The target is a bacterial protein containing the DUF309 domain. The site is a largely helical surface, where aromatic and aliphatic side chains lie among charged ones, with a few loop residues at its edges.

Target sequence: MNEQKHAEFLEEFIECLNSKRYYDAHEALEHIWFPRRFEDSDEIRLLKGFINASVSFELEMKGREESSKKVWKNYIKYRQLLYKVDSPHLNMYHSIARYIDSVKI

The starting design is a helical minibinder of 73 residues: MKVTKEQKEELFLTGDSIAEQVSKVIELMEKYGIDTDNDEVVALLENGPFLRFLINQAIDEAVEAYNEEQEEQ

Structure prediction before any mutation:
């Protein structure tokens, strides 16, 4: 996947989050994460973290609070990688994390 | 010994197969007119919309925990 397509999926993720379309948000990032899930990469782990956040929001909307809390813990675990990842998309990752944190308070 | 890359890939690919088979069961129920909003079906597939992601994540987290234990030995 080229860097332009990678950025397009990140932009789609942000747009879906802003629209509270959390299932669609998770699908956008799965386009990046799923083909690369075998990699030992901090960037791919960070993306997994963001997917956990969107899944958490969707489960909460469906009234599945226990499941939502479990996946939220994985977001908290992996968002720490913001300070380790070396990526041309790093500014977008910081923006995504700020948005996710603002939704949860 | 830590889980090898090849072993982890086998687990992920097997997990993908499980998610695919669960989806096929739901498709068949719908094809045959069986109500899938049933409480037993819903309970079985509680996280159904995200099943592929959650299976892959469960494998990843379990392997990570196991490998950390091996490093401590």
């Amino acid at each position: 996947m080229n860097e332009q397509k990678h950025a397009e999926f990140l932009e789609e993720f942000i747009e879906c989050l802003n629209s509270k379309r959390y299932y669609d948000a998770h699908e956008a990032l799965e386009h990046i994460w799923f083909p690369r899930r075998f990699e030992d990469s901090d960037e791919i782990r960070l993306l997994k973290g963001f997917i956990n956040a969107s899944v958490s929001f969707e489960l909460e909307m469906k009234g599945r609070e226990e499941s939502s809390k479990k996946v939220w813990k994985n977001y908290i675990k992996y968002r720490q990688l913001l300070y380790k990842v070396d990526s041309p998309h790093l500014n977008m990752y910081h923006s995504i994390a700020r948005y996710i944190d603002s939704v949860k308070i | 010994m830590k889980v090898t890359k090849e072993q982890k890939e086998e687990l992920f690919l097997t997990g993908d197969s499980i998610a695919e088979q669960v989806s096929k069961v739901i498709e068949l129920m719908e094809k045959y007119g069986i109500d899938t909003d049933n409480d037993e079906v819903v309970a079985l597939l509680e996280n159904g919309p995200f099943l592929r992601f959650l299976i892959n994540q469960a494998i990843d987290e379990a392997v990570e925990a196991y490998n950390e234990e091996q490093e401590e030995q």

All structures and effects on binding described here come from computation, not experiment. At the start, the binder's first helix meets target F34, R37 and F38, and its second reaches target R64 and S67. The following loop lies against the patch around target Y23 and V55, and the third helix runs past target W33, K48 and N74. Each variant is made from the reference, the best design so far, and compared with it.

F12→L, in the binder's first helix, is predicted to improve binding, and the variant becomes the reference. Leucine rests against target F38 just as phenylalanine does, while binder E46 loses a backbone hydrogen bond to target R64. An aliphatic side chain may fit more comfortably beside that ring, but the contacts do not explain the gain.

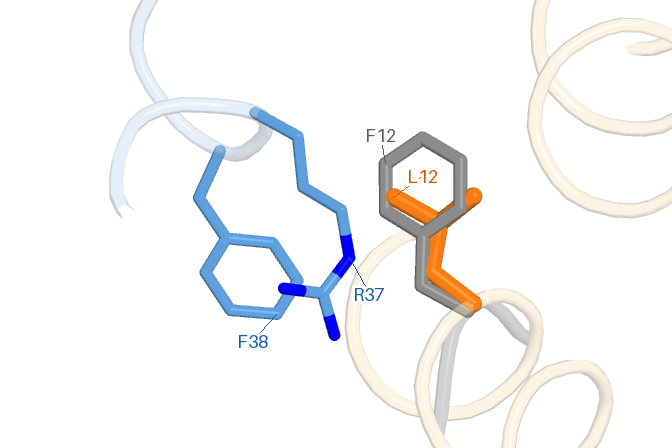
F12→L beside target R37 and F38, with the old side chain in gray, the new one in orange and target residues in blue. Here and below, any dashes link polar atoms that lie close in one sampled model; the text follows the consensus of the predictions, so the two can differ.

D39→E, in the second helix, leaves predicted binding about the same. The mutation keeps the charge and adds a methylene, and neither acid has a lasting contact with the target. The reference keeps D39.

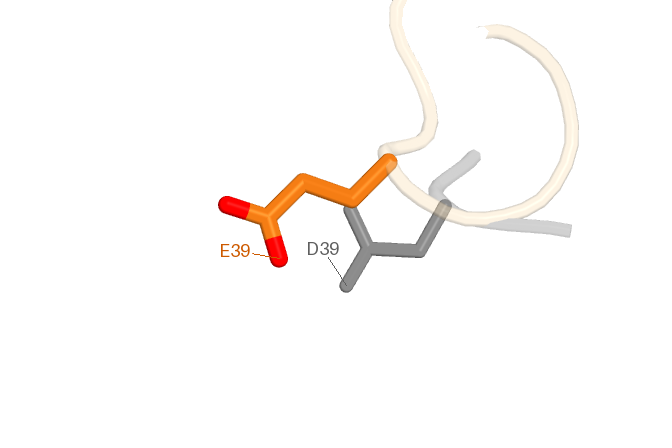
D39→E, with no target residue near enough to draw.

With I34→L, in the loop after the first helix, the predicted effect is negative, so isoleucine stays. Neither residue engages the target. Moving the side chain's branch point may disturb the binder's own packing, though the interface offers no explanation.

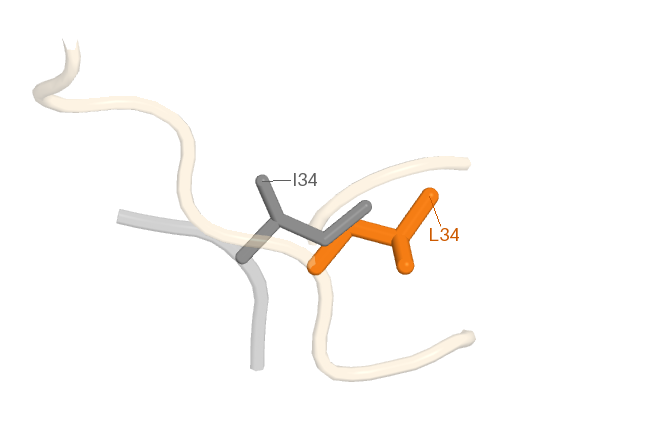
I34→L, with no target residue in drawing range.

F50→Y/R52→N/Q57→S is predicted to impair binding and is dropped. In the reference, the binder's loop residue F50 nestles among target Y23, H26, V55, E58 and L59. On the third helix, binder R52 forms a salt bridge with target E30 and leans on target F34, while binder Q57 hydrogen-bonds to target N52 and N74. The variant cannot be placed reliably, so its contacts are unknown. A hydroxyl might crowd the pocket, and the shorter polar side chains might fall short of their partners, but these effects cannot be separated.

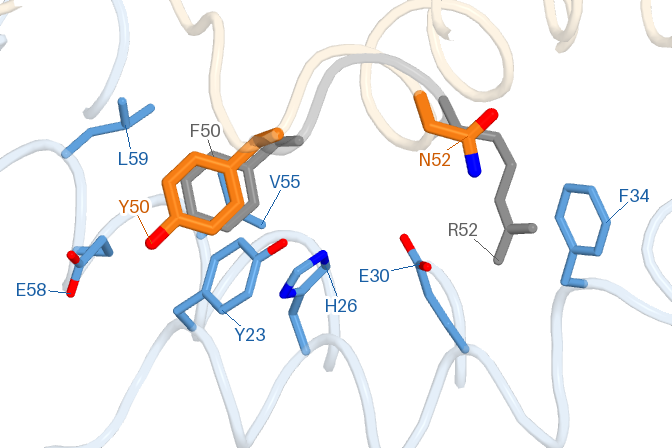
F50→Y and R52→N with target Y23, H26, E30, F34, V55, E58 and L59.

V42→I, in the second helix, is neutral in the prediction and is not kept. Valine makes no persistent target contact, and the slightly larger isoleucine only grazes target R64, probably too lightly to matter.

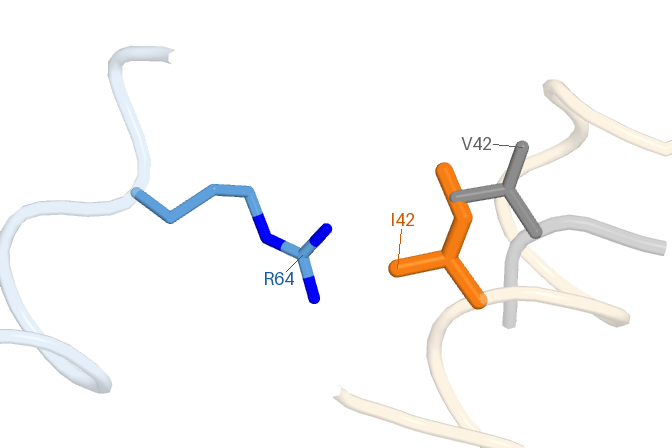
V42→I near target R64.

For N47→W/F50→Y/R52→V, the predicted effect is strongly negative, and the reference stands. Binder N47, in the second helix, only brushes target L59 and R64, and tryptophan adds considerable bulk there. Valine cannot reproduce the salt bridge from binder R52 to target E30, and tyrosine again adds a hydroxyl to the loop's ring. No dependable bound arrangement emerges. Both variants containing F50→Y also remove R52, so neither mutation can be blamed alone.

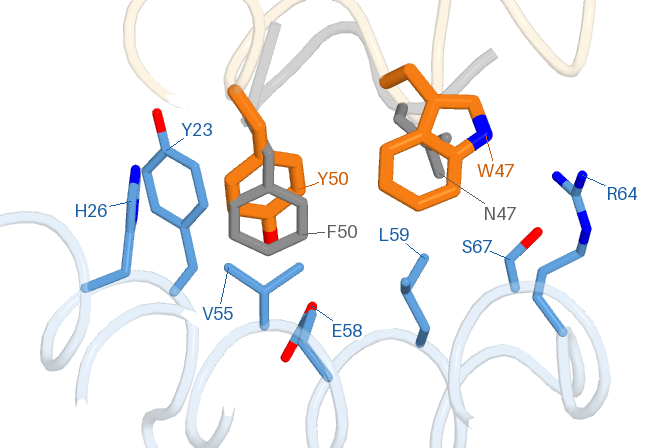
N47→W and F50→Y with target Y23, H26, V55, E58, L59, R64 and S67.

F50→L on its own is predicted to impair binding, and phenylalanine is retained. The variant's position on the target is uncertain, but this time the mutation is isolated. Leucine is still hydrophobic, so the pocket lined by target Y23, H26, V55, E58 and L59 seems to need more than a greasy side chain, plausibly the size and flat face of a phenyl ring.

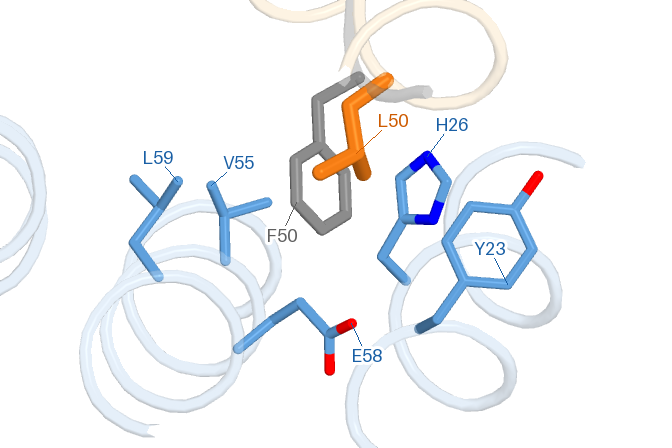
F50→L among target Y23, H26, V55, E58 and L59.

N47→Y makes little difference to predicted binding and is not carried forward. Where asparagine hardly reaches the target, tyrosine lies against target L59, R64 and S67 and hydrogen-bonds to the serine. However, binder F50 loses its contact with target L59, so the new packing may come at a neighbor's expense.

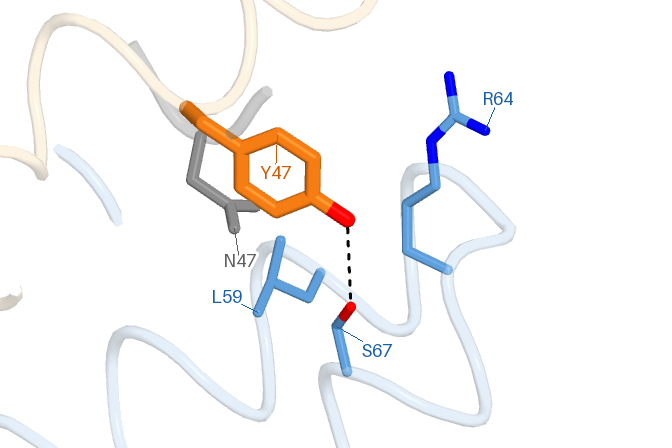
N47→Y beside target L59, R64 and S67.

F53→R, in the third helix, is predicted to impair binding severely and is discarded. The phenylalanine sits against target W33, K48, I51 and N52, whereas the arginine variant has no trustworthy placement. The likely cost is putting a positive charge into a largely nonpolar recess, next to a target lysine, while giving up the ring that fills it.

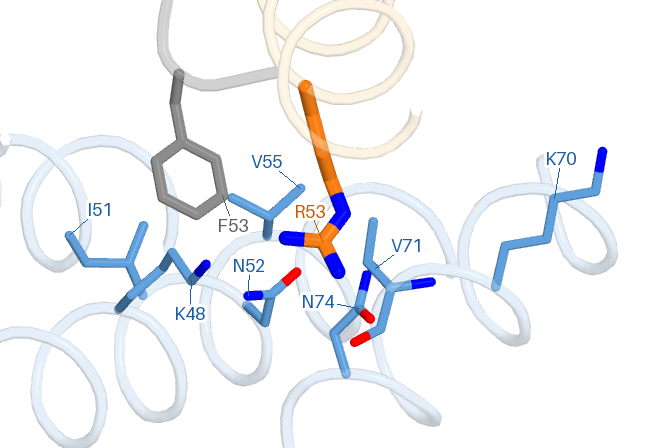
F53→R, laid onto the earlier design's pose, with target K48, I51, N52, V55, K70, V71 and N74.

E46→A, in the second helix, has no appreciable predicted effect, and glutamate stays. Alanine gives up the glutamate's packing against target R64 and makes no lasting contact in its place, which suggests that this packing contributes little in the current reference.

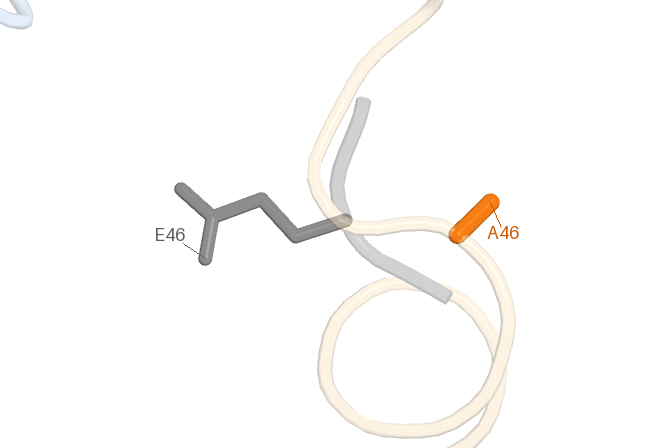
E46→A, with the old binder laid onto the new pose and no target residue close enough to draw.

Predicted binding holds level with D16→E/Q57→E/D60→V, and the reference is unchanged. In the first helix, binder E16 preserves the packing on target F34 and the salt bridge to target R37, and adds packing against that arginine. Binder E57 keeps the hydrogen bond to target N52, trades target N74 for Y78 and pairs with target K48, which binder position 60 now only skims as a valine. Elsewhere, binder N56 loses its hydrogen bond to target R37, and binder E61 its polar links to target K48 and Y78. Gains and losses appear to cancel.

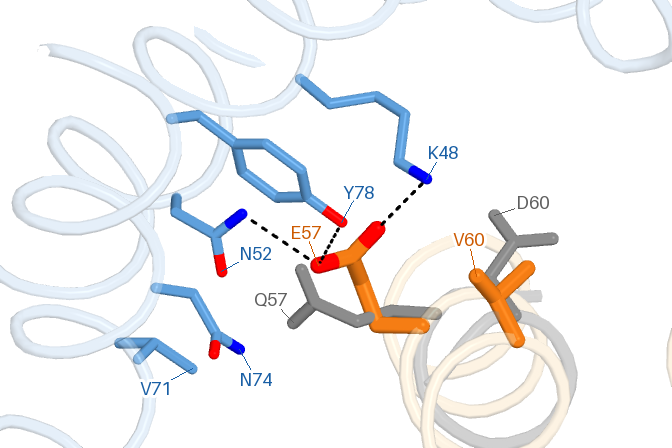
Q57→E and D60→V with target K48, N52, V71, N74 and Y78.

E9→K/M29→Y/N47→E has a strongly positive predicted effect, and all three mutations enter the reference. In the first helix, binder K9 touches target F38 as the glutamate does, and position 29 stays clear of the target with either residue. Binder E47 turns a glancing contact into packing against target L59 and R64, a salt bridge with that arginine and a hydrogen bond to target S67. Binder E61 meanwhile loses its salt bridge to target K48. Since tyrosine at position 47 reaches the same patch without benefit, the new charge pair is an attractive explanation, but no variant isolates it from the other two mutations.

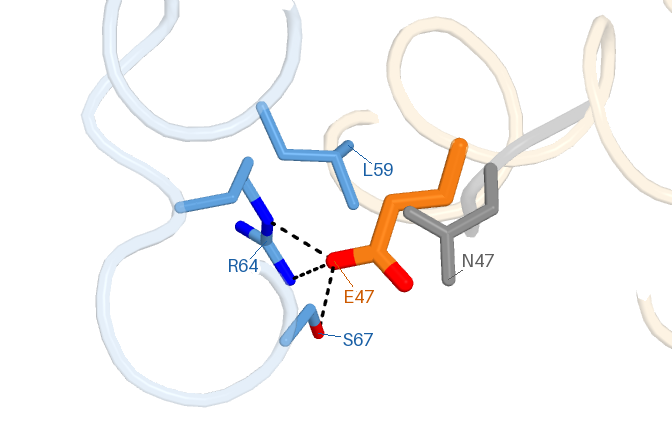
N47→E beside target L59, R64 and S67.

L51→A, at the start of the third helix, is predicted to improve binding and joins the reference. Neither side chain holds a contact with the target, although binder E61 gains a hydrogen bond to target N74. A smaller residue so near binder F50 and F53 may let the helix settle differently, which would make the benefit indirect.

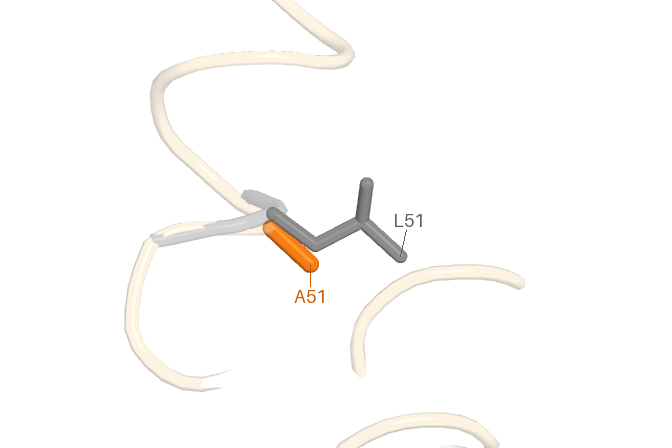
L51→A, with no target residue near enough to show.

The predicted effect of L54→D, also in the third helix, is large and negative, so leucine remains. It makes only fleeting contact with target V71, and aspartate loses even that. So small a loss hardly accounts for the result. More probably, leucine supports the binder's hydrophobic core next to F53, where a carboxylate would be costly to bury.

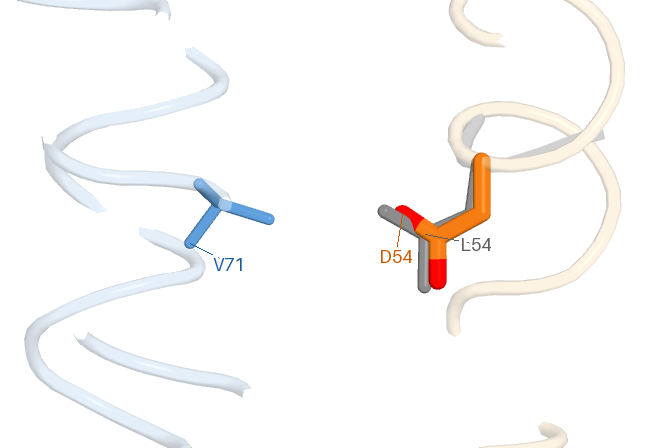
L54→D near target V71.

R52→K/E61→D/Y66→H, all in the third helix, is predicted to impair binding and is set aside. Lysine preserves the arginine's salt bridge to target E30 and its packing against target F34. Binder D61 exchanges the hydrogen bond to target N74 for one to target Y78 and a salt bridge with target K48, and binder Q57 gains packing on that lysine. Position 66 is off the interface before and after. These contacts look no poorer, so they leave the decline unexplained.

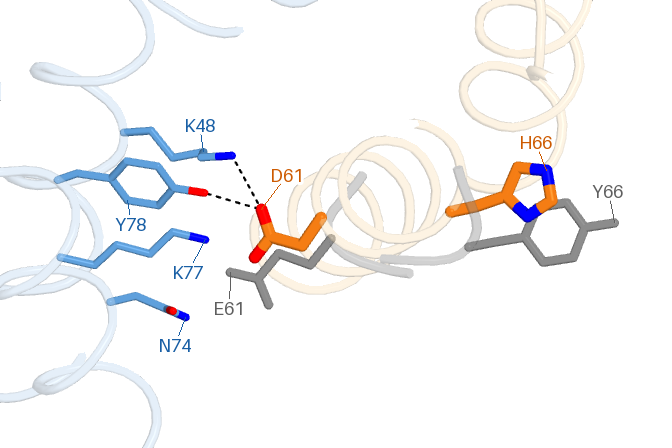
E61→D and Y66→H with target K48, N74, K77 and Y78.

E72→K, near the binder's C-terminus, leaves the prediction essentially unchanged and is not adopted. Neither residue has a stable partner on the target, consistent with an exposed position that tolerates either charge.

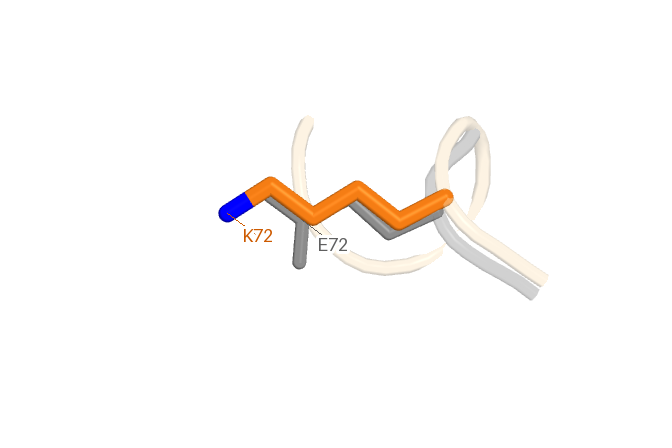
E72→K, with no target residue within drawing distance.

For N56→F, in the third helix, the predicted effect is neutral, and asparagine stays. The ring keeps the contact with target W33 and replaces a hydrogen bond to target R37 with packing against target R37 and F38. Binder Q57 and E61 shift from target N74 to target K48 and Y78, respectively, and binder D16 loses touch with target F34. The added bulk seems to redistribute contacts without a net gain.

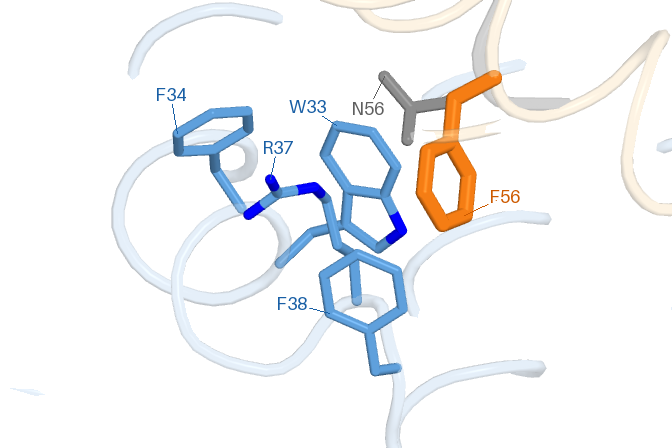
N56→F among target W33, F34, R37 and F38.

The best design overall carries E9→K/F12→L/M29→Y/N47→E/L51→A. It is predicted to bind far better than the starting design, and its interface is modelled with confidence.

Final sequence: MKVTKEQKKELLLTGDSIAEQVSKVIELYEKYGIDTDNDEVVALLEEGPFARFLINQAIDEAVEAYNEEQEEQ

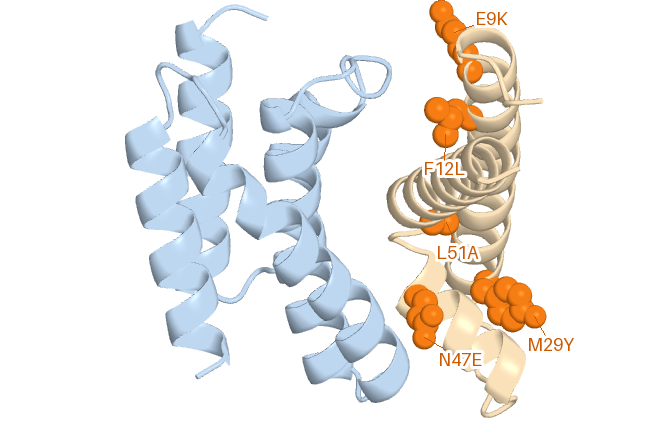
The final complex, with the target in pale blue, the binder in pale orange and the side chains that differ from the start as orange spheres.

The predictions favor a binder anchored by two phenylalanines, F50 in the pocket around target Y23, H26 and V55, and F53 against target W33 and I51. Around them, the favored design matches the target's charges: binder R52 meets target E30, binder D16 meets target R37, and binder D60 meets target K48. Binder E47 pairs with target R64 and hydrogen-bonds to target S67, though its predicted benefit is seen only together with binder K9 and Y29. Leucine suits binder position 12 beside target F38, and alanine is preferred to leucine at position 51.

The changes to avoid are leucine in place of the ring at binder position 50, arginine at 53, aspartate at 54, and replacing F50 and R52 together. Binder I34 and L54 are worth preserving even though they have little or no contact with the target. Positions 39, 42, 46, 56 and 72 tolerate the substitutions tried, but extra aromatic packing at 47 or 56 displaces other contacts and brings no predicted gain in binding.